# How a nanobody sat on a TfoX C-terminal domain protein, edit by edit

The starting design was a 120-residue nanobody that sat against helices and loops of its target, a bacterial TfoX C-terminal domain-containing protein, using CDR2, nearby framework residues and part of CDR3.

Target sequence: MKISDMRGLGPKSSERLSAVGIDTAEKLEEIGAVAAYRLLSDAFPDWVSPNALWGMQAALMEIDWRQLPRELKDQLLDELES

Starting nanobody: EVQLVESGGGVVQPGRSLRLSCAASGFTDSFHNMHWVRQAPGKGLEWIGNILRLGTKYYNPSLKSLVTISRDDSTNTLYLQMNSLRAEDTAIYYCARFGPGGGPFTFAYWGKGTLVTVSS

The two are predicted to dock like this:
């Protein structure tokens, strides 16, 4: 499944994720949203914001990013800081 | 038609384990957008966790050490394994699927629930 077909992700997300080797939804699930966020932050430091992390996680879960449970957001931030 | 049926609840002693099941039917596509939630007496819904398409799992951090979610794709059955149960784990447990709405706990489908009572 293409990244651009995922809920809440579009052509720009697909282009940048592909640039870091993540060109399918399956690859994004295998690496995880936090690791993908780190790769994007390294490759595109002026472009990436915390909203990109929420967008990728929600896309994996097939929900709107506003539906992300707060407990899960806290877990993702803890993982990012570790 | 879409149906979600939870089972496996009952009365158990503290410290015991219990496995809940959620049988899903009527879905024509992916089973991977499924969640476990619970509601203790007099409280709101608490998200437990979910399982993604490839089997990746996310859990409420406060419950992560006590629960395991698994899935059998051949039978469209979702499982919740709960260990070291305590009185505060007494609740109605639901399996559910999020809908297109924008708020937390906006489920399109959810079952009738299965009651777990932890009592000595």
């Amino acid at each position: 499944m293409k990244i651009s077909d995922m809920r809440g992700l579009g052509p720009k997300s697909s282009e940048r994720l592909s640039a870091v080797g993540i060109d399918t939804a399956e690859k994004l699930e295998e690496i995880g949203a936090v690791a993908a966020y780190r790769l994007l932050s390294d490759a595109f430091p002026d472009w990436v914001s915390p909203n990109a992390l929420w967008g990728m996680q929600a896309a994996l879960m097939e929900i709107d990013w506003r539906q992300l449970p707060r407990e899960l957001k806290d877990q993702l931030l803890d993982e990012l800081e570790s | 038609e879409v149906q979600l049926v939870e089972s496996g609840g009952g009365v158990v002693q503290p410290g015991r384990s219990l496995r809940l099941s959620c049988a899903a039917s009527g879905f024509t596509d992916s089973f991977h957008n499924m969640h476990w939630v619970r509601q203790a007496p007099g409280k709101g819904l608490e998200w437990i966790g979910n399982i993604l398409r490839l089997g990746t799992k996310y859990y409420n951090p406060s419950l992560k050490s006590l629960v395991t979610i698994s899935r059998d794709d051949s039978t469209n059955t979702l499982y919740l394994q709960m260990n070291s149960l305590r009185a505060e784990d007494t609740a109605i447990y639901y399996c559910a699927r999020f809908g297109p709405g924008g708020g937390p706990f906006t489920f399109a489908y959810w079952g009738k629930g299965t009651l777990v009572t932890v009592s000595s």

Every structure and outcome here was computed by prediction, and none was measured. Numbering is sequential along each chain and follows no antibody scheme.

In the binder's CDR2, Leu52 rested against target Glu29, Leu60 and Met61, while Arg53 formed salt bridges with target Glu26 and Glu62. Binder Leu54 lay across target Glu26, Glu29 and Glu30, and both its backbone and neighbouring Thr56 hydrogen-bonded to Glu29. Binder Tyr58 met target Gln57 and Leu72.

Framework residues Trp47, Asn60 and Pro61 together covered target Pro69, Glu71, Leu72 and Gln75. From CDR3, Phe98 touched target Ile63, and the Gly99 backbone bonded to target Gln67.

Each variant was made from, and compared with, the best design up to that point, called the baseline here.

## CDR2 and its neighbouring loops

L52N in the binder produced far looser predicted binding than the baseline. Leucine had sat against target Glu29, Leu60 and Met61, whereas the asparagine variant could not be placed reliably. A polar amide was probably a poor substitute for hydrocarbon beside leucine and methionine, and the edit was dropped.

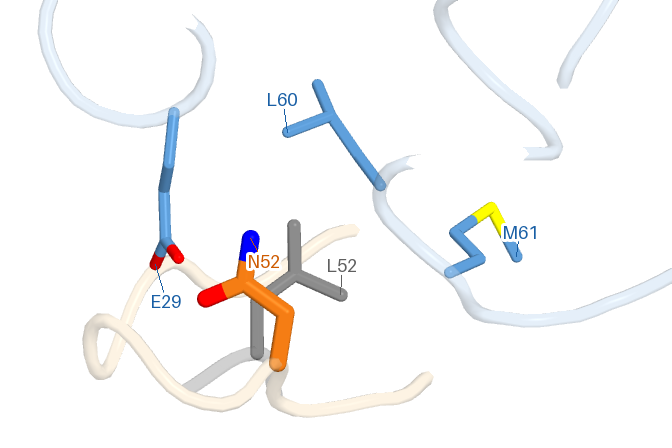
L52N is laid onto the earlier pose beside target Glu29, Leu60 and Met61, with the old side chain gray, the new one orange and target residues blue. Dashes in these pictures mark polar contacts in a single prediction; the text goes by what most predictions agree on, which may be fewer bonds.

With G103N, modelled target binding was preserved. This CDR3 position only grazed target Gln67 as either glycine or asparagine, so the added amide apparently had little to act on. The baseline kept glycine.

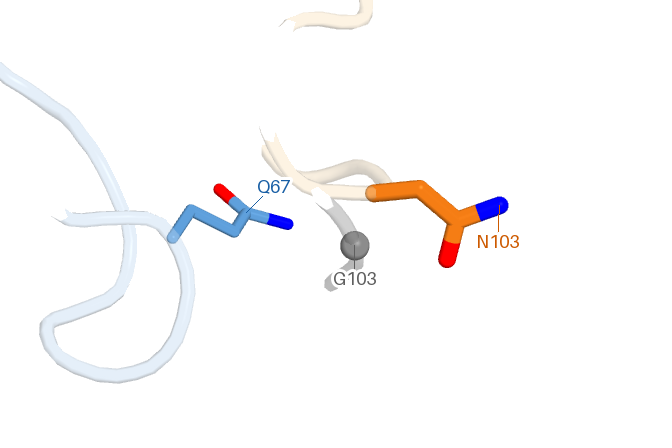
G103N is shown near target Gln67.

N33H/L54I was predicted to be strongly detrimental relative to the baseline. Binder Asn33, in CDR1, had only brushed target Met61 and Glu62, while Leu54 had covered target Glu26, Glu29 and Glu30. No dependable pose emerged for the variant. The larger histidine or the branching of isoleucine near the backbone might have spoiled the fit, but their effects could not be separated. Neither was kept.

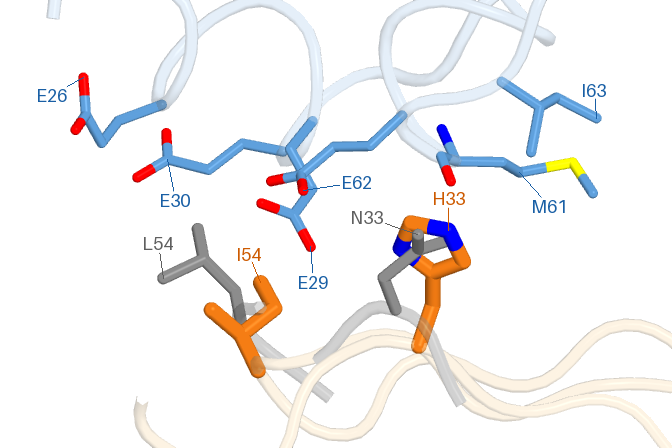
N33H/L54I is shown with target Glu26, Glu29, Glu30, Met61, Glu62 and Ile63.

L54H gave much looser computed binding than the baseline and was discarded. Its placement was uncertain, leaving no new contacts to compare with leucine's packing on target Glu26, Glu29 and Glu30. Glutamate has a hydrocarbon stem beneath its charged tip, and leucine may have fitted those stems better than a polar ring could.

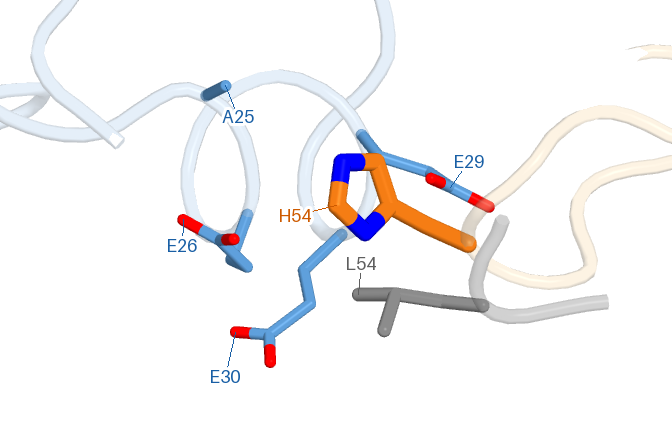
L54H is overlaid on the earlier pose near target Ala25, Glu26, Glu29 and Glu30.

## Around the target's Met61 to Gln67 stretch

With T106G in CDR3, predicted binding was greatly enhanced, and this variant became the baseline. The local contacts explained little, since threonine had skimmed target Gln67 and glycine only skimmed Asp64 and Gln67.

Elsewhere, binder His35 gained a hydrogen bond to the target Glu62 backbone, Trp47 reached target Ile63, and the Arg53 backbone bonded to target Glu29. Glycine lacks a side chain and allows unusual backbone angles, so it may have let CDR3 and the surrounding surface settle more closely.

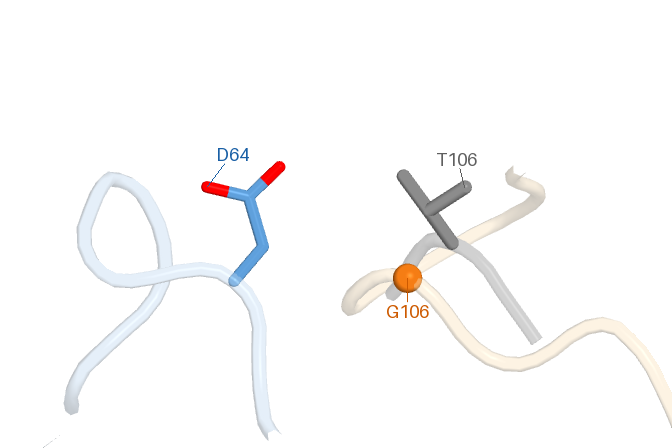
T106G is shown near target Asp64, with the old binder laid onto the new pose.

H35W in CDR1 was likely detrimental to binding, by the prediction, and histidine stayed. It had hydrogen-bonded to the backbone of target Met61 and Glu62, whereas tryptophan leaned on Met61, Ile63 and Pro69. Binder Tyr58 gained contact with target Leu72, but Trp47 lost target Met61 and Ile63, and Asn50 lost its bond to the Met61 backbone. The larger ring seemed to disrupt more than its own packing repaid.

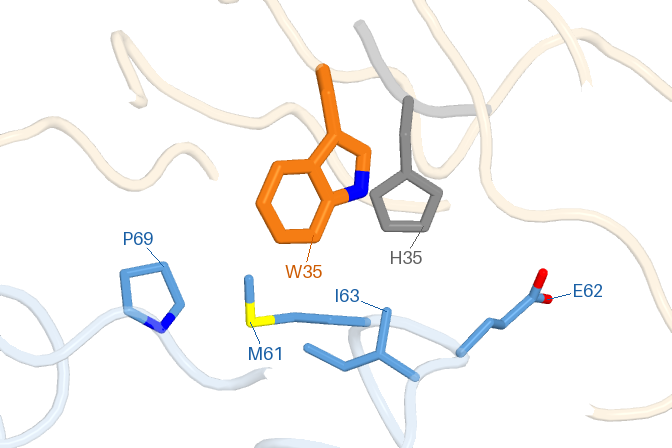
H35W is shown among target Met61, Glu62, Ile63 and Pro69.

L52R in CDR2 led to far looser modelled binding than the baseline and was not retained. Leucine had contacted target Glu29 and Leu60, while the arginine variant had no trustworthy pose. Although the target offered acidic residues nearby, a long charged side chain probably did not suit this partly hydrophobic spot.

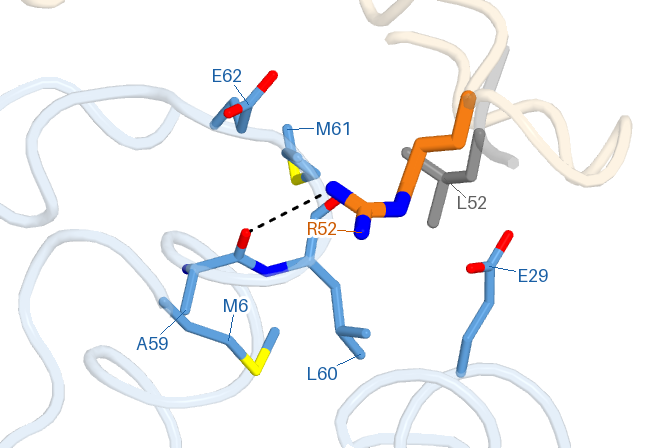
L52R is shown with target Met6, Glu29, Ala59, Leu60, Met61 and Glu62.

With F105V in CDR3, expected binding was sharply diminished, so phenylalanine remained. It had lain against target Ile63 and Gln67, with its main chain bonded to Gln67 and the Asp64 backbone. Valine kept only a faint touch on Gln67.

Binder His35 also lost its bonds to the target backbone and Trp47 lost target Met61, although Tyr58 and Asn60 picked up target Leu72 and Glu71, respectively. The aromatic ring may have held CDR3 where its backbone could pair with the target.

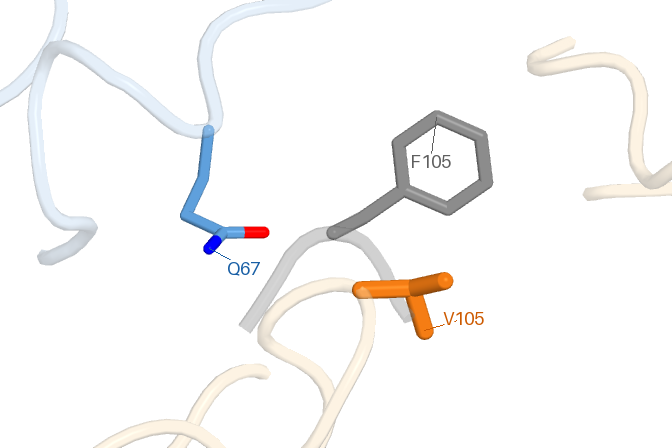
F105V is shown beside target Gln67, with the old binder superimposed on the new pose.

N33A in CDR1 was predicted to benefit binding and joined T106G in the baseline. Asparagine had touched target Glu62 and hydrogen-bonded to it. Alanine kept the packing and bonded through its backbone, while binder His32 gained a hydrogen bond to the same glutamate. A smaller side chain plausibly let Glu62 approach the CDR1 main chain.

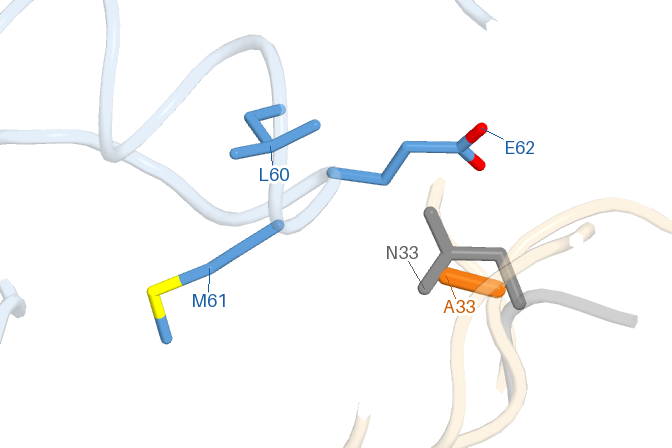
N33A is shown next to target Leu60, Met61 and Glu62.

## The flanks of CDR2 and the base of CDR3

Y58R/G106A yielded far looser predicted binding than the baseline, and both edits were dropped. Tyrosine had rested on target Gln57 and Met61. Arginine instead touched target Leu72, hydrogen-bonded to Gln75 and formed a salt bridge with Glu79. In CDR3, alanine lost glycine's light contact with target Asp64 and Gln67.

Binder Ala33 and His35 gained packing on target Met61, but the bonds from His35 to target Glu62 and from Asn50 to target Met61 disappeared, as did Trp47's contact with target Ile63. Either edit could have shifted the binder, and a new salt bridge did not rescue the pair.

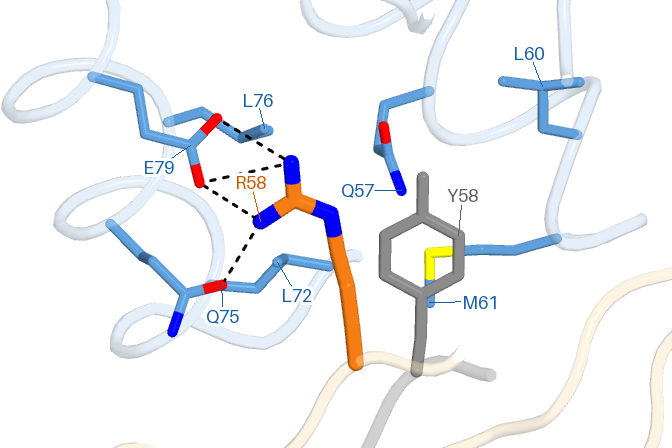
Y58R is shown with target residues including Gln57, Met61, Leu72, Gln75 and Glu79.

With N50S/F107L, computed binding was enhanced, and both edits were carried forward. In CDR2, serine gave up asparagine's hydrogen bond to the target Met61 backbone and hardly reached that residue. In CDR3, leucine sat on target Ile63 as phenylalanine had.

Binder Ala33 and His35 gained packing on target Met61, and Tyr58 on target Leu72. Meanwhile, His35 lost its bond to target Glu62, Trp47 lost target Ile63, and Leu54 lost target Glu30. Smaller side chains may have allowed a closer fit around Met61, but the contact changes were mixed and neither edit was tested alone.

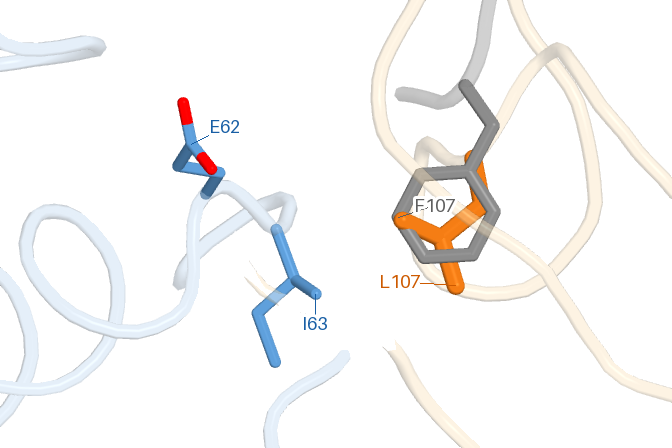
F107L is shown beside target Glu62 and Ile63.

Y58N was likely neutral for modelled binding, and the baseline kept tyrosine. Packing on target Gln57 and Leu72 gave way to a hydrogen bond with Gln57, and binder Arg53 added packing on target Glu26. The new contacts may have roughly compensated for the missing ring.

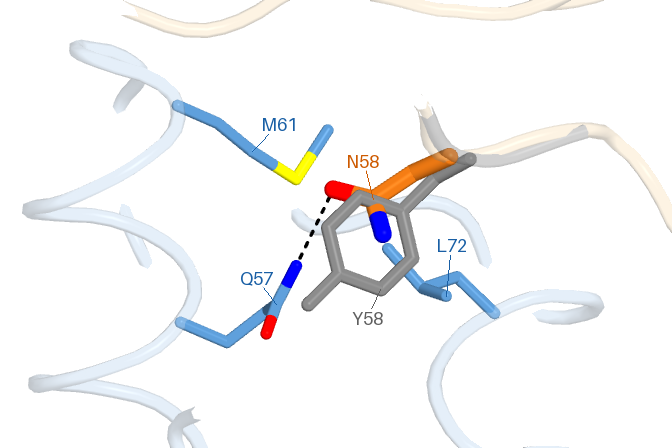
Y58N is shown with target Gln57, Met61 and Leu72.

G106D loosened predicted binding compared with the baseline and was set aside. By this stage the glycine backbone hydrogen-bonded to target Arg7, whereas aspartate made only glancing contact with Arg7, Asp64 and Gln67. Binder Phe98 gained target Ile63, but Leu107 lost it, Trp47 lost target Met61, and Phe105 lost its backbone pairing with target Asp64. Added bulk, reduced flexibility or repulsion from Asp64 could each have unsettled the loop.

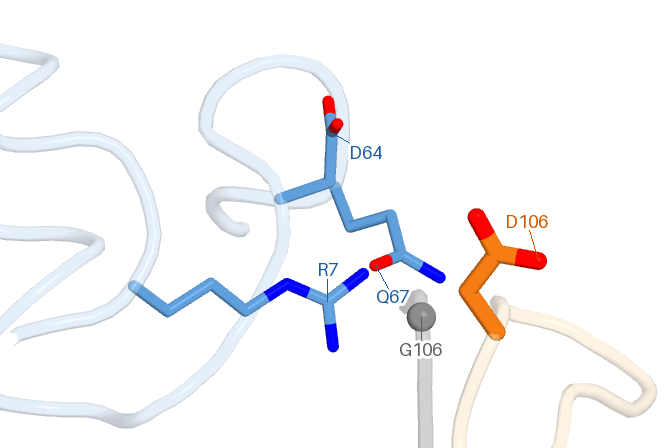
G106D is shown near target Arg7, Asp64 and Gln67.

## The loops around target Glu26, Glu29 and Glu62

With R53Y/F98N, expected binding was preserved, and the baseline stood. In CDR2, arginine's salt bridge to target Glu26 and contact with Met1 gave way to tyrosine packing on Glu26 and a backbone bond to Glu29. In CDR3, phenylalanine had rested on target Arg7 and Glu62; asparagine kept the Glu62 contact and hydrogen-bonded to Arg7. Binder Leu54 also regained target Glu30, and the exchanges appeared to balance.

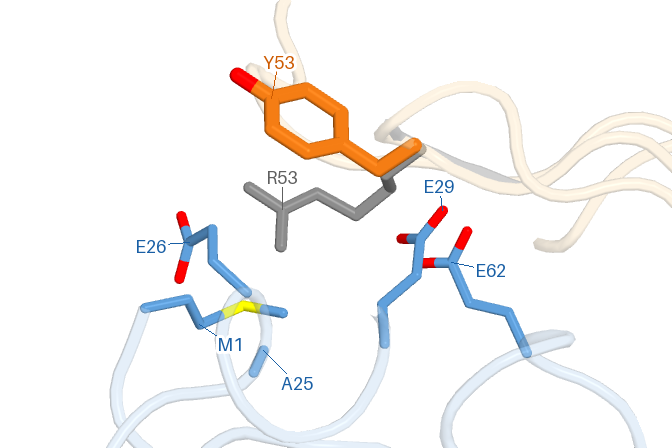
R53Y is shown among target Met1, Ala25, Glu26, Glu29 and Glu62.

R53H/F98K was predicted to be neutral relative to the baseline and was not adopted. Histidine lost arginine's contacts with target Met1 and Glu26 but bonded through its backbone to Glu29. Lysine lost target Arg7 while keeping packing on Glu62 and adding a salt bridge to it, and binder Leu54 again reached target Glu30. Both positions looked tolerant, although paired edits can hide opposing effects.

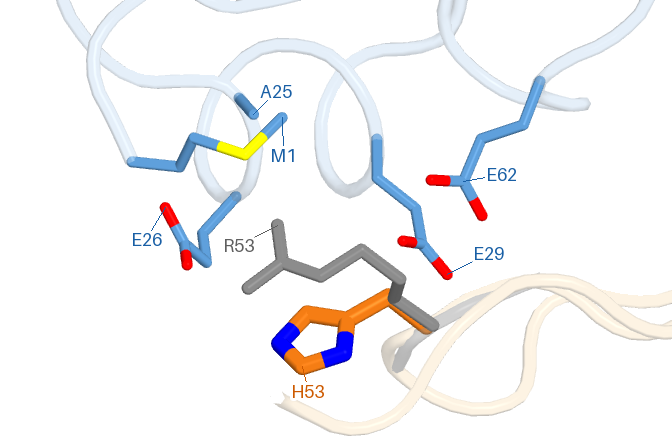
R53H is shown with target Met1, Ala25, Glu26, Glu29 and Glu62.

F31P in CDR1 produced computed binding equivalent to the baseline, which stayed unchanged. Neither residue made sustained contact with the target, which probably explained why such a different side chain was tolerated. Binder Arg53 lost its contact with target Met1 at no evident cost.

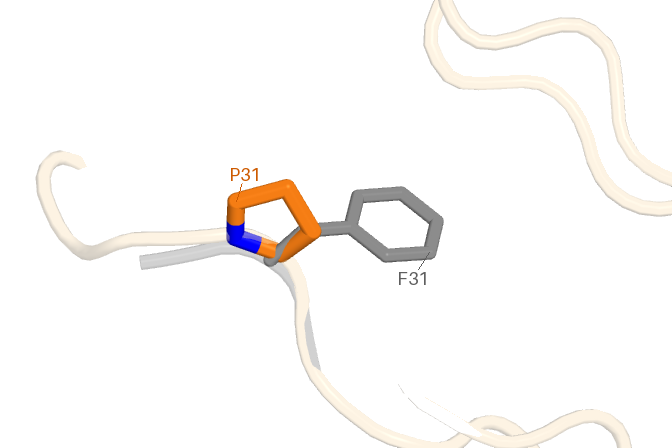
F31P is shown with no target residue close enough to be drawn.

With L52H in CDR2, predicted binding was greatly diminished, and leucine was retained. Histidine still touched target Leu60 and Met61 and even hydrogen-bonded to the Leu60 backbone, but it lost leucine's contact with Glu29. Binder Gly55 also lost its backbone bond to Glu29, Ala33 lost target Met61, and Tyr58 lost target Leu72. As with asparagine and arginine, a more polar residue of different shape seemed unable to fill leucine's place.

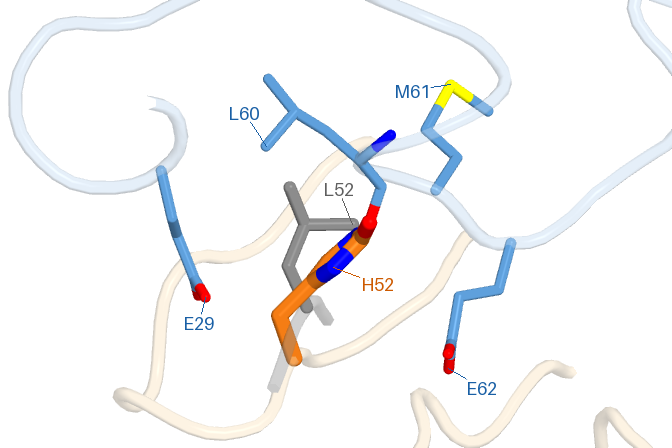
L52H is shown beside target Glu29, Leu60, Met61 and Glu62.

## The interface as a whole

The best design carried N33A/N50S/T106G/F107L. It was predicted to bind far better than the start, and its interface was modelled with confidence.

Final nanobody: EVQLVESGGGVVQPGRSLRLSCAASGFTDSFHAMHWVRQAPGKGLEWIGSILRLGTKYYNPSLKSLVTISRDDSTNTLYLQMNSLRAEDTAIYYCARFGPGGGPFGLAYWGKGTLVTVSS

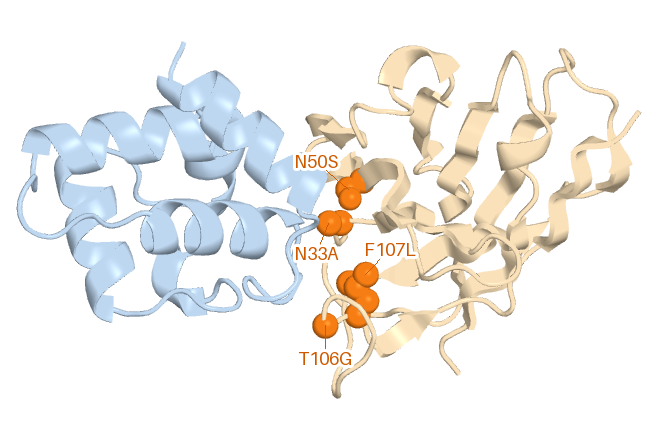
The final complex is shown with the target pale blue, the binder pale orange and the side chains that differ from the start as orange spheres.

In CDR2, the predictions favored hydrophobic side chains despite the acidic surroundings: Leu52 against target Glu29, Leu60 and Met61, and Leu54 along target Glu26 and Glu29. The binder backbone from Leu54 to Thr56, together with the threonine hydroxyl, supplied hydrogen bonds to Glu29.

Along the target's Met61 to Gln67 stretch, they favored a small Ala33 and a hydrogen-bonding His35 in CDR1, with aromatic Phe105 followed by flexible Gly106 in CDR3. Binder Ser50 and Leu107 were favored as a pair. There was more latitude at binder position 31, at 58 for asparagine, and at 53 and 98 in the combinations tried.

The predictions argued against polar or charged residues at binder position 52, histidine at 54, tryptophan at 35, valine at 105, and threonine or aspartate at 106, as well as the pairs N33H/L54I and Y58R/G106A. Overall, they favored a close fit around target Glu29, Met61 and Glu62, and a new hydrogen bond or salt bridge did not appear to make up for disturbing it.